The binder covers a patch of strands on a GYD domain-containing protein, where nonpolar side chains lie beside an acidic loop and a histidine on a helix. The binder itself is a helical minibinder of 77 residues.

Target sequence: MPHYLIEFTDDEPDRIIRASNIKAESREGFDVYVAYGPSRQELVIFTGAHVRSVKETVIPRKKPDATEN

Starting binder sequence: MNVDENNPKDLERFFKEVMRLLPKTGFSKLMKDAVDFDLRTHFREFLADPKSARSRRKFYLYLRYTYRKVAAAIAAQ

A model of the two together, with the target as the first chain:
Amino acid sequence: MPHYLIEFTDDEPDRIIRASNIKAESREGFDVYVAYGPSRQELVIFTGAHVRSVKETVIPRKKPDATEN
Amino acid sequence: MNVDENNPKDLERFFKEVMRLLPKTGFSKLMKDAVDFDLRTHFREFLADPKSARSRRKFYLYLRYTYRKVAAAIAAQ
Repeated sequence: MPHYLIEFTDDEPDRIIRASNIKAESREGFDVYVAYGPSRQELVIFTGAHVRSVKETVIPRKKPDATEN
Repeated sequence: MNVDENNPKDLERFFKEVMRLLPKTGFSKLMKDAVDFDLRTHFREFLADPKSARSRRKFYLYLRYTYRKVAAAIAAQ
């Protein structure tokens, strides 16, 4: 099952979500992303007003800080 | 709702009011969680730089947008 990297428009930390698919939808008047499991079950929803990008990614290595200590 | 966007205390009161109203909607649990997370994220960003007019304006516009959705959802019940 793929991993998705969610980048936000603000200084919010990145999120990594394991899901079969992430779809952009309109719900309750919000633009949202819905992450679906392998049986089409809804796993998590997040509002799109805040999201910069949603990208399928390889299981990430530990992310370095800006200093790479 | 009477909110002075240039007053950080008014913005905090506005945030708390939207947070209070959100559970009263008929939204699904996942949608309530999504909006709750988004609200708290915007509040945290505002708190990181509350003296910036840009920060206050951004948070105010976000709260107003979200309040309108939440209030409309409650009124429709």

All structures and binding effects here are computed estimates, untested by experiment.

The binder's second helix makes most of the contacts, running from the target's strands to its acidic loop of Asp10, Asp11 and Glu12. The third helix rests against target Phe30. Each trial mutates the baseline, meaning the best design so far, which is initially the starting sequence.

Q: Hypothetically, would Thr41Ala make this binder worse at binding the target or better?

A: Neither, by prediction, so the baseline stays. Binder Thr41, on the second helix, touches target Glu12 and hydrogen-bonds to it. Alanine keeps the contact but has no hydroxyl for the bond, which suggests that this bond adds little.

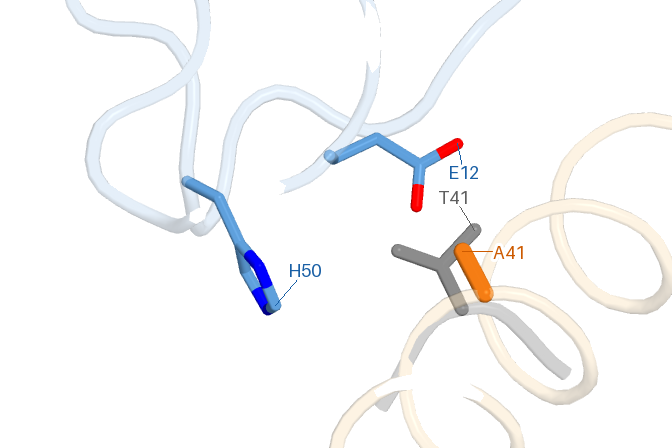
Thr41Ala near target Glu12 and His50, with the old side chain in gray, the new one in orange and target residues in blue. Only one of the repeated predictions is pictured each time, with dashes for its possible hydrogen bonds; the text follows the consensus of the predictions, so the two can differ.

Q: Can you explain what Phe27Lys does to predicted binding?

A: It impairs binding severely. Binder Phe27 reaches from a loop to lie against target Glu28 and Phe30. With lysine there, the binder cannot be reliably placed on the target. Although lysine could in principle pair with the glutamate, the aromatic contact appears to matter more.

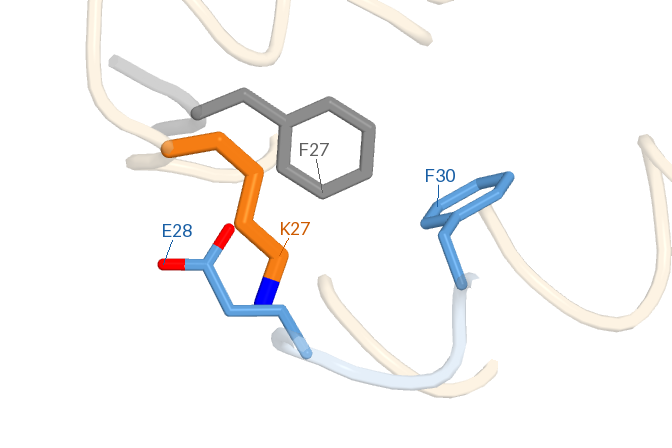
Phe27Lys beside target Glu28 and Phe30.

Q: Does Met31Trp weaken or strengthen the modelled association with the target?

A: It weakens it greatly. Binder Met31, on the second helix, nestles among target Arg27, Glu28, Phe30, Val32 and Ile45. The tryptophan variant yields no trustworthy complex, probably because a rigid double ring cannot fit a space that suits slender, flexible methionine.

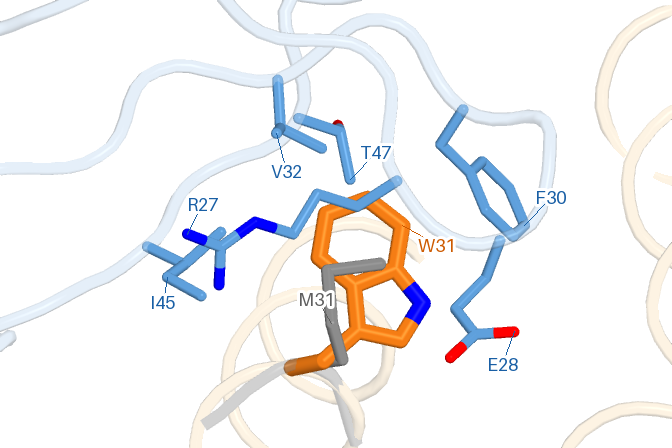
Met31Trp laid onto the earlier design's pose, among target Arg27, Glu28, Phe30, Val32 and Ile45.

Q: True or false: compared with the baseline, Phe27Lys with Ala34Val changes binding very little?

A: False; predicted binding deteriorates sharply. In the baseline, binder Phe27 meets target Glu28 and Phe30, while binder Ala34 sits against the strand carrying target Ile45 and Phe46. The variant has no dependable bound arrangement. Phe27Lys alone is already very damaging, so this trial cannot tell us whether valine fits.

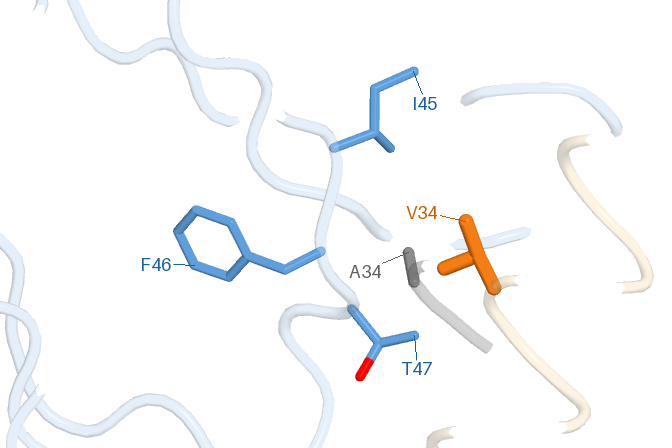
Ala34Val facing target Ile45, Phe46 and Thr47.

Q: May I ask whether Met31Tyr with Glu45Lys reduces the binder's hold on the target?

A: Yes, the predicted hold is much reduced. Lysine could relieve repulsion between binder Glu45 and target Asp10, while tyrosine brings a bulky ring to the methionine's place near target Val32 and Ile45. The modelled complex is too uncertain to show either effect, and this trial does not separate them.

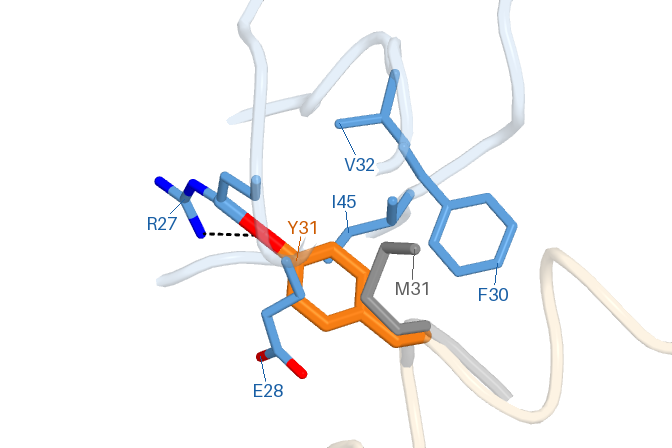
Met31Tyr among target Arg27, Glu28, Phe30, Val32 and Ile45.

Q: Does the Thr41Asn variant outperform the baseline at binding?

A: No, they are predicted to perform alike, and threonine stays. Asparagine still touches target Glu12 but loses the hydrogen bond, and binder Asp38 stops packing against target His50. As with alanine, the bond to the glutamate seems dispensable.

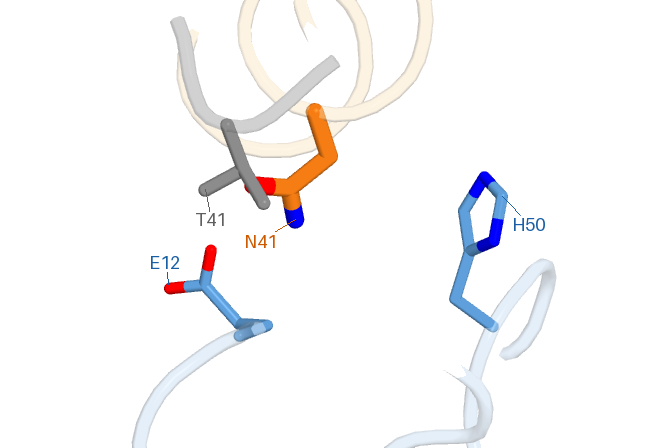
Thr41Asn next to target Glu12 and His50.

Q: Would Arg44His together with Thr66Tyr make binding worse or better?

A: Worse, according to the prediction. Binder Arg44 forms a salt bridge with target Glu12, whereas the shorter, mostly neutral histidine finds no lasting partner. On the third helix, tyrosine touches target Phe30 as threonine does. Binder Met31, Ala34 and Asp38 also lose packing against target Glu28, Phe46 and Thr47, respectively. The lost charge, the added bulk or both could be responsible.

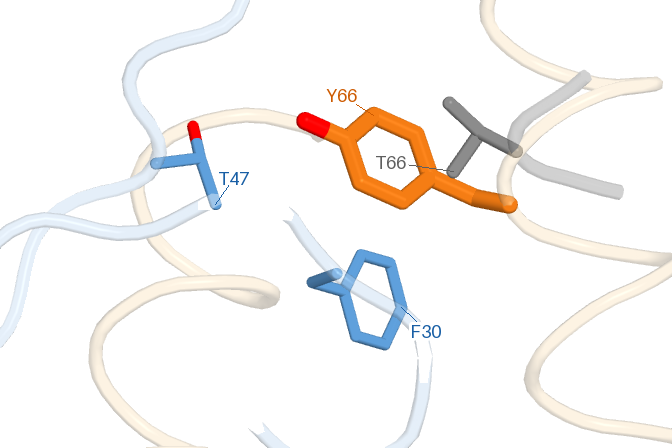
Thr66Tyr with target Phe30 and Thr47.

Q: What do Phe27Arg and Leu30Phe together do to binding?

A: They are predicted to impair it heavily. Binder Leu30, on the second helix, normally lies against target Glu42, Leu43 and Ile45, but this variant finds no convincing position on the target. Arginine may repeat the effect of lysine at binder position 27, trading an aromatic contact for a charge. The part played by Leu30Phe remains unresolved.

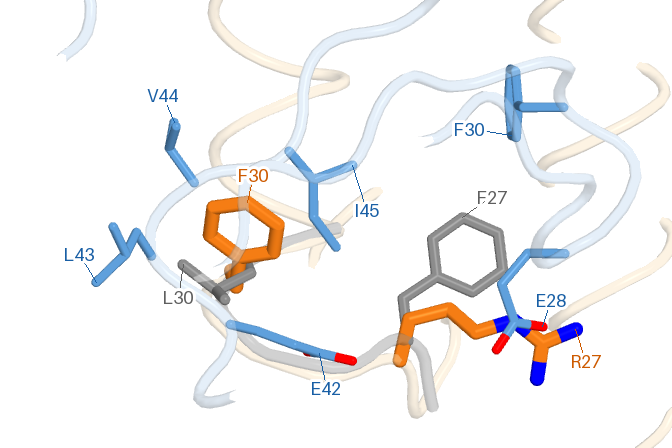
Leu30Phe and Phe27Arg laid onto the earlier design's pose, with target Glu28, Phe30 and Glu42 through Ile45.

Q: Does Met31His with Thr66Phe weaken or strengthen the association?

A: It greatly weakens the computed association. Both original side chains touch target Phe30, and both mutations introduce rings. Crowding is plausible, as is a poor match between polar histidine and its nonpolar neighbours, but there is no reliable structure to distinguish these explanations.

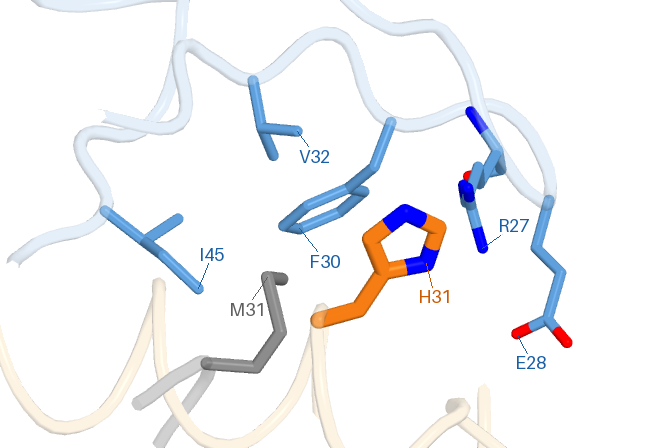
Met31His surrounded by target Arg27, Glu28, Phe30, Val32 and Ile45.

Q: True or false: Met31Tyr on its own changes binding very little?

A: False; predicted binding falls steeply. The binder's placement again becomes uncertain, so tyrosine needs no help from Glu45Lys to do this damage. Together with the tryptophan result, this suggests that the space between target Phe30, Val32 and Ile45 suits a flexible chain better than a ring.

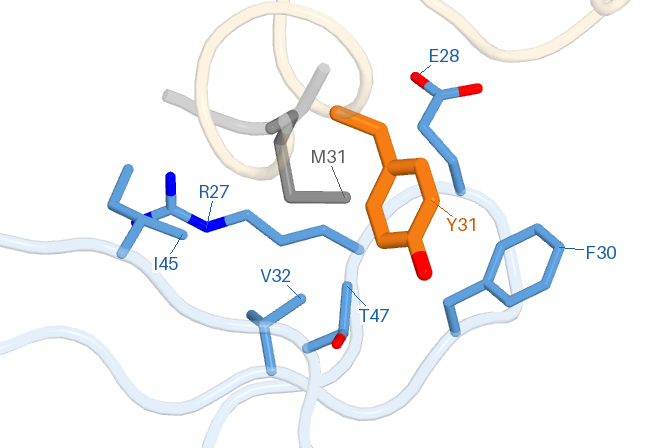
Met31Tyr with target Arg27, Glu28, Phe30, Val32, Ile45 and Thr47.

Q: If you don't mind my asking, does Thr41Ser with Ala48Lys loosen the binder's hold?

A: No, the predicted hold becomes firmer, and this variant is the new baseline. Binder Ala48, on the second helix, makes no consistent contact, but the long, positive lysine reaches target Asp11 to form a salt bridge. Serine gives up threonine's contacts with target Glu12 and touches target His50. The salt bridge is an appealing explanation, though neither mutation is tested alone.

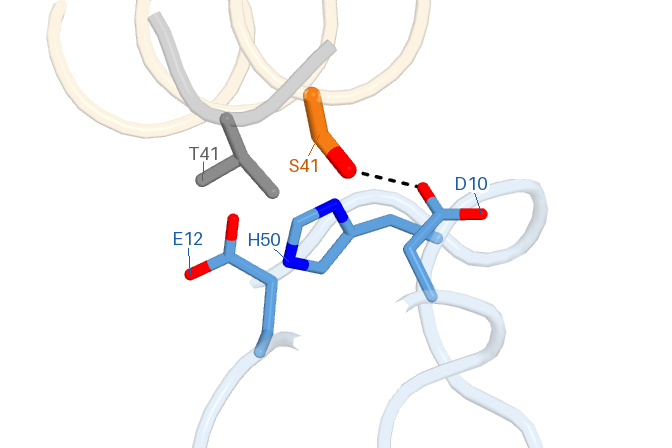
Thr41Ser near target Asp10, Glu12 and His50.

Q: Does Ser41Ala outperform this new baseline?

A: No, their computed binding is similar, so serine stays. Alanine keeps the contact with target His50 and adds one with target Glu12, while binder Phe37 loses touch with that glutamate. A hydroxyl at position 41 again appears optional.

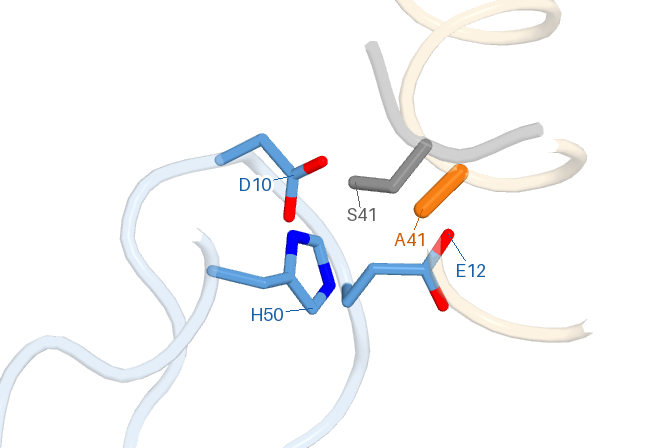
Ser41Ala beside target Asp10, Glu12 and His50.

Q: Hypothetically, would Leu30Ile with Lys69Gln make binding worse or better?

A: Far worse, by prediction. Isoleucine keeps leucine's contacts with target Glu42 and Ile45 but exchanges target Leu43 for Val44. On the third helix, glutamine lies against target Gly29 and Phe30 as lysine does. Meanwhile, binder Ala34 loses target Phe46, and binder Phe37 loses target Phe8. Isoleucine branches closer to the backbone and may shift the second helix, though removing lysine's charge could also matter.

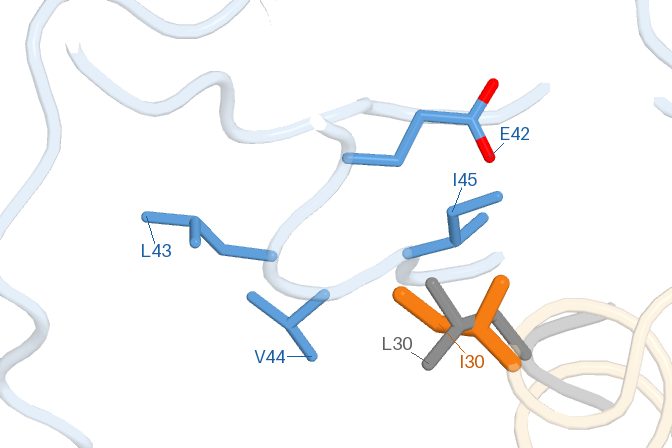
Leu30Ile against target Glu42, Leu43, Val44 and Ile45.

Q: Can you explain what Asp38Ala does to predicted binding?

A: It enhances binding greatly, and the mutation joins the baseline. Binder Asp38, midway along the second helix, hydrogen-bonds to target Thr47 and touches both it and target His50. Alanine retains only the histidine contact, while neighbouring binder Phe37 gains a contact with target Phe46. Stripping water from a charged group is costly, and the aspartate's hydrogen bond may not repay that cost. Alanine also favors helix formation and may let the surfaces settle closer.

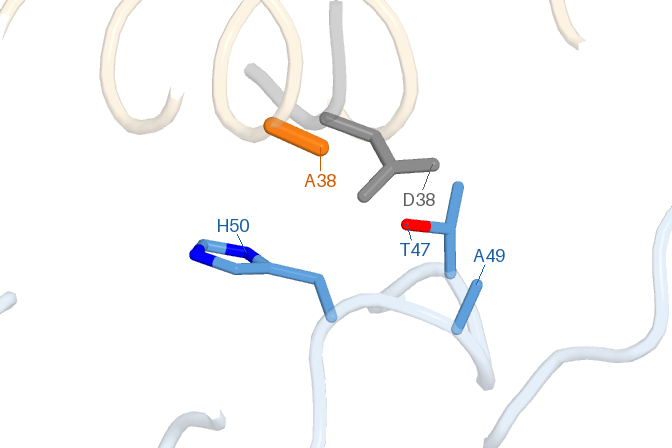
Asp38Ala facing target Thr47, Ala49 and His50.

Q: Does Ala34Gln with Ser41Val weaken or strengthen the association?

A: It weakens the modelled association by a wide margin. Glutamine keeps alanine's contacts with target Ile45 and Phe46 and extends to Thr47. Binder Ser41 hydrogen-bonds to target Asp10, Glu12 and His50 in the current baseline, whereas valine only touches them. Binder Leu30 also loses target Leu43, and binder Phe37 loses target Phe8 and Phe46. The larger glutamine may prop the helix away from the strands, but the missing hydrogen bonds could contribute too.

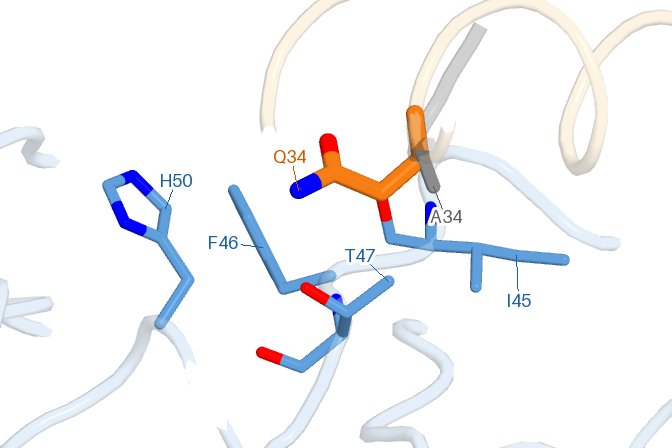
Ala34Gln with target Ile45, Phe46, Thr47 and His50.

Q: True or false: Leu30Gln with Phe37His changes binding very little?

A: False; predicted binding deteriorates badly. Of leucine's target partners, glutamine keeps only Ile45. Binder Phe37 sits among target Phe8, Glu12, Arg15, Phe46 and His50, whereas histidine touches only Glu12 and His50, hydrogen-bonding to the former. Nearby contacts rearrange, including a new salt bridge from binder Arg44 to target Asp10. These polar gains apparently cannot replace the nonpolar packing lost across the two positions.

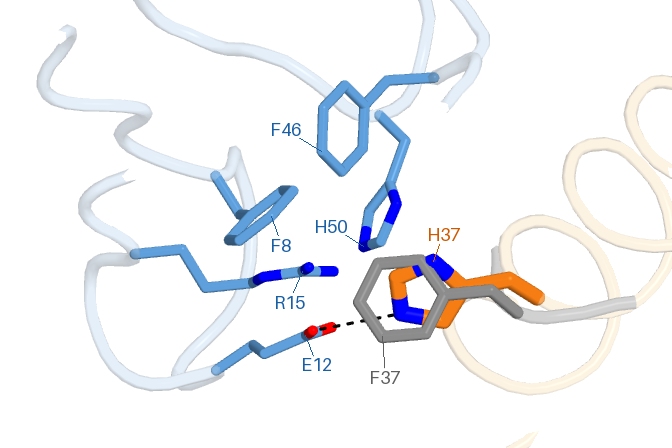
Phe37His among target Phe8, Glu12, Arg15, Phe46 and His50.

Q: Might I ask whether Val35Gln with Arg44Asn reduces the binder's hold?

A: No, the expected hold is about the same, and the baseline stands. Glutamine preserves valine's contact with target Phe30 and adds a hydrogen bond to target Thr47. Asparagine loses arginine's salt bridge to target Glu12, while binder Glu45 and Lys48 gain contacts with target Asp11. Either that bridge matters little or the gains offset its loss.

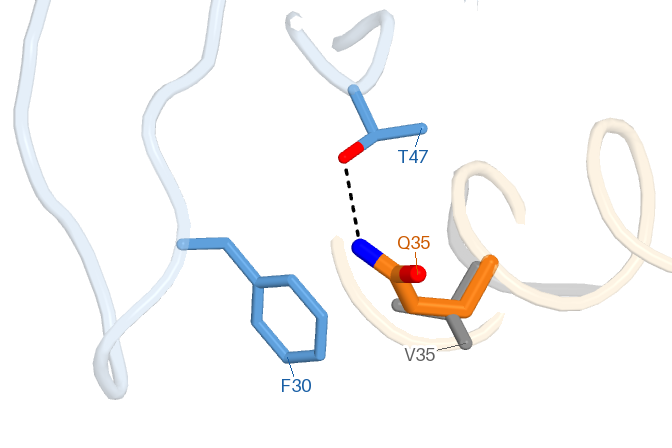
Val35Gln beside target Phe30 and Thr47.

Q: Does the Glu45Arg variant outperform the baseline at binding?

A: No, they are predicted to perform alike, so glutamate stays. Binder Glu45 lies close to the similarly charged target Asp10. Arginine keeps that contact and forms a salt bridge with target Asp11. The contacts do not explain why the better charge match brings no gain.

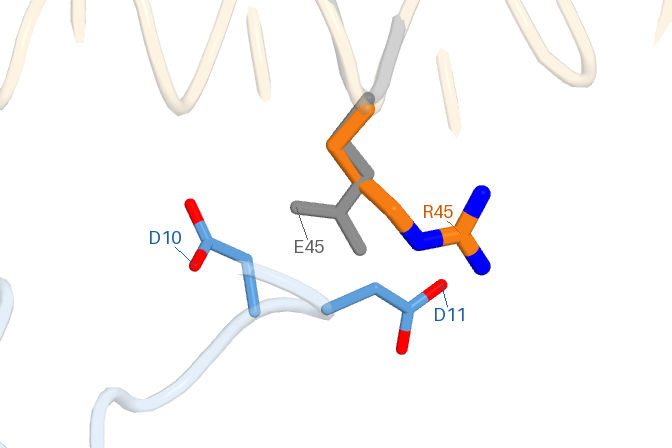
Glu45Arg near target Asp10 and Asp11.

Q: Would Tyr65Phe make this binder worse at binding the target or better?

A: Neither, as computed, and the baseline is kept. Both rings reach from the third helix to target Phe30, which suggests that the hydroxyl is unnecessary. Binder His42 loses its contact with target His50, and binder Lys69 its hydrogen bond to the backbone of target Gly29, at no evident cost.

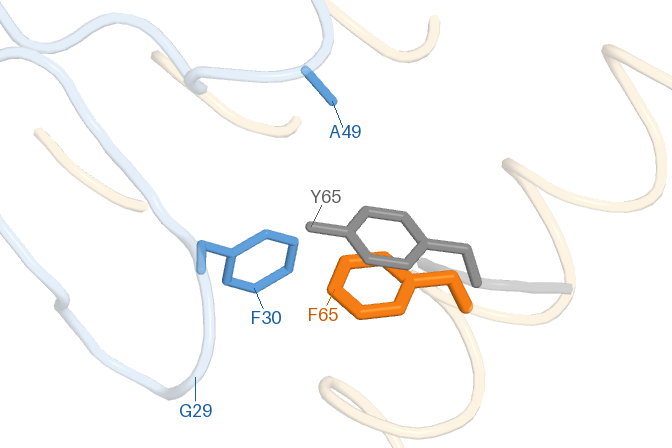
Tyr65Phe with target Gly29, Phe30 and Ala49.

The best design overall carries Asp38Ala, Thr41Ser and Ala48Lys, and is predicted to bind far better than the start, with a confidently modelled interface.

Final binder sequence: MNVDENNPKDLERFFKEVMRLLPKTGFSKLMKDAVDFALRSHFREFLKDPKSARSRRKFYLYLRYTYRKVAAAIAAQ

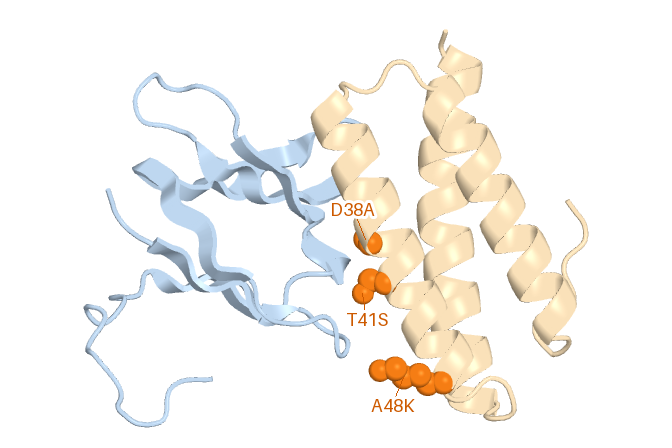
The whole final complex, with the target in pale blue, the binder in pale orange and the side chains that differ from the start as orange spheres.

Against this target, the predictions favor a closely fitted nonpolar face. The clearest preferences are for aromatic Phe27 beside target Phe30, flexible Met31 among target Phe30, Val32 and Ile45, and small, uncharged Ala38 against target His50. Paired mutations also support keeping binder Leu30 and a small Ala34 over target Ile45, and binder Phe37 near target Phe8 and Phe46, although their individual contributions are less certain.

Toward the acidic loop, the predictions favor binder Lys48, which pairs with target Asp11, together with a small Ser41. There is some freedom in the binder as well: alanine is tolerated at position 41 in the backgrounds tried, either charge at 45, and phenylalanine or tyrosine at 65. The choices to avoid are a positive charge at 27, a ring at 31 and aspartate at 38, and probably also extra bulk at 34 or polar replacements at 30 and 37.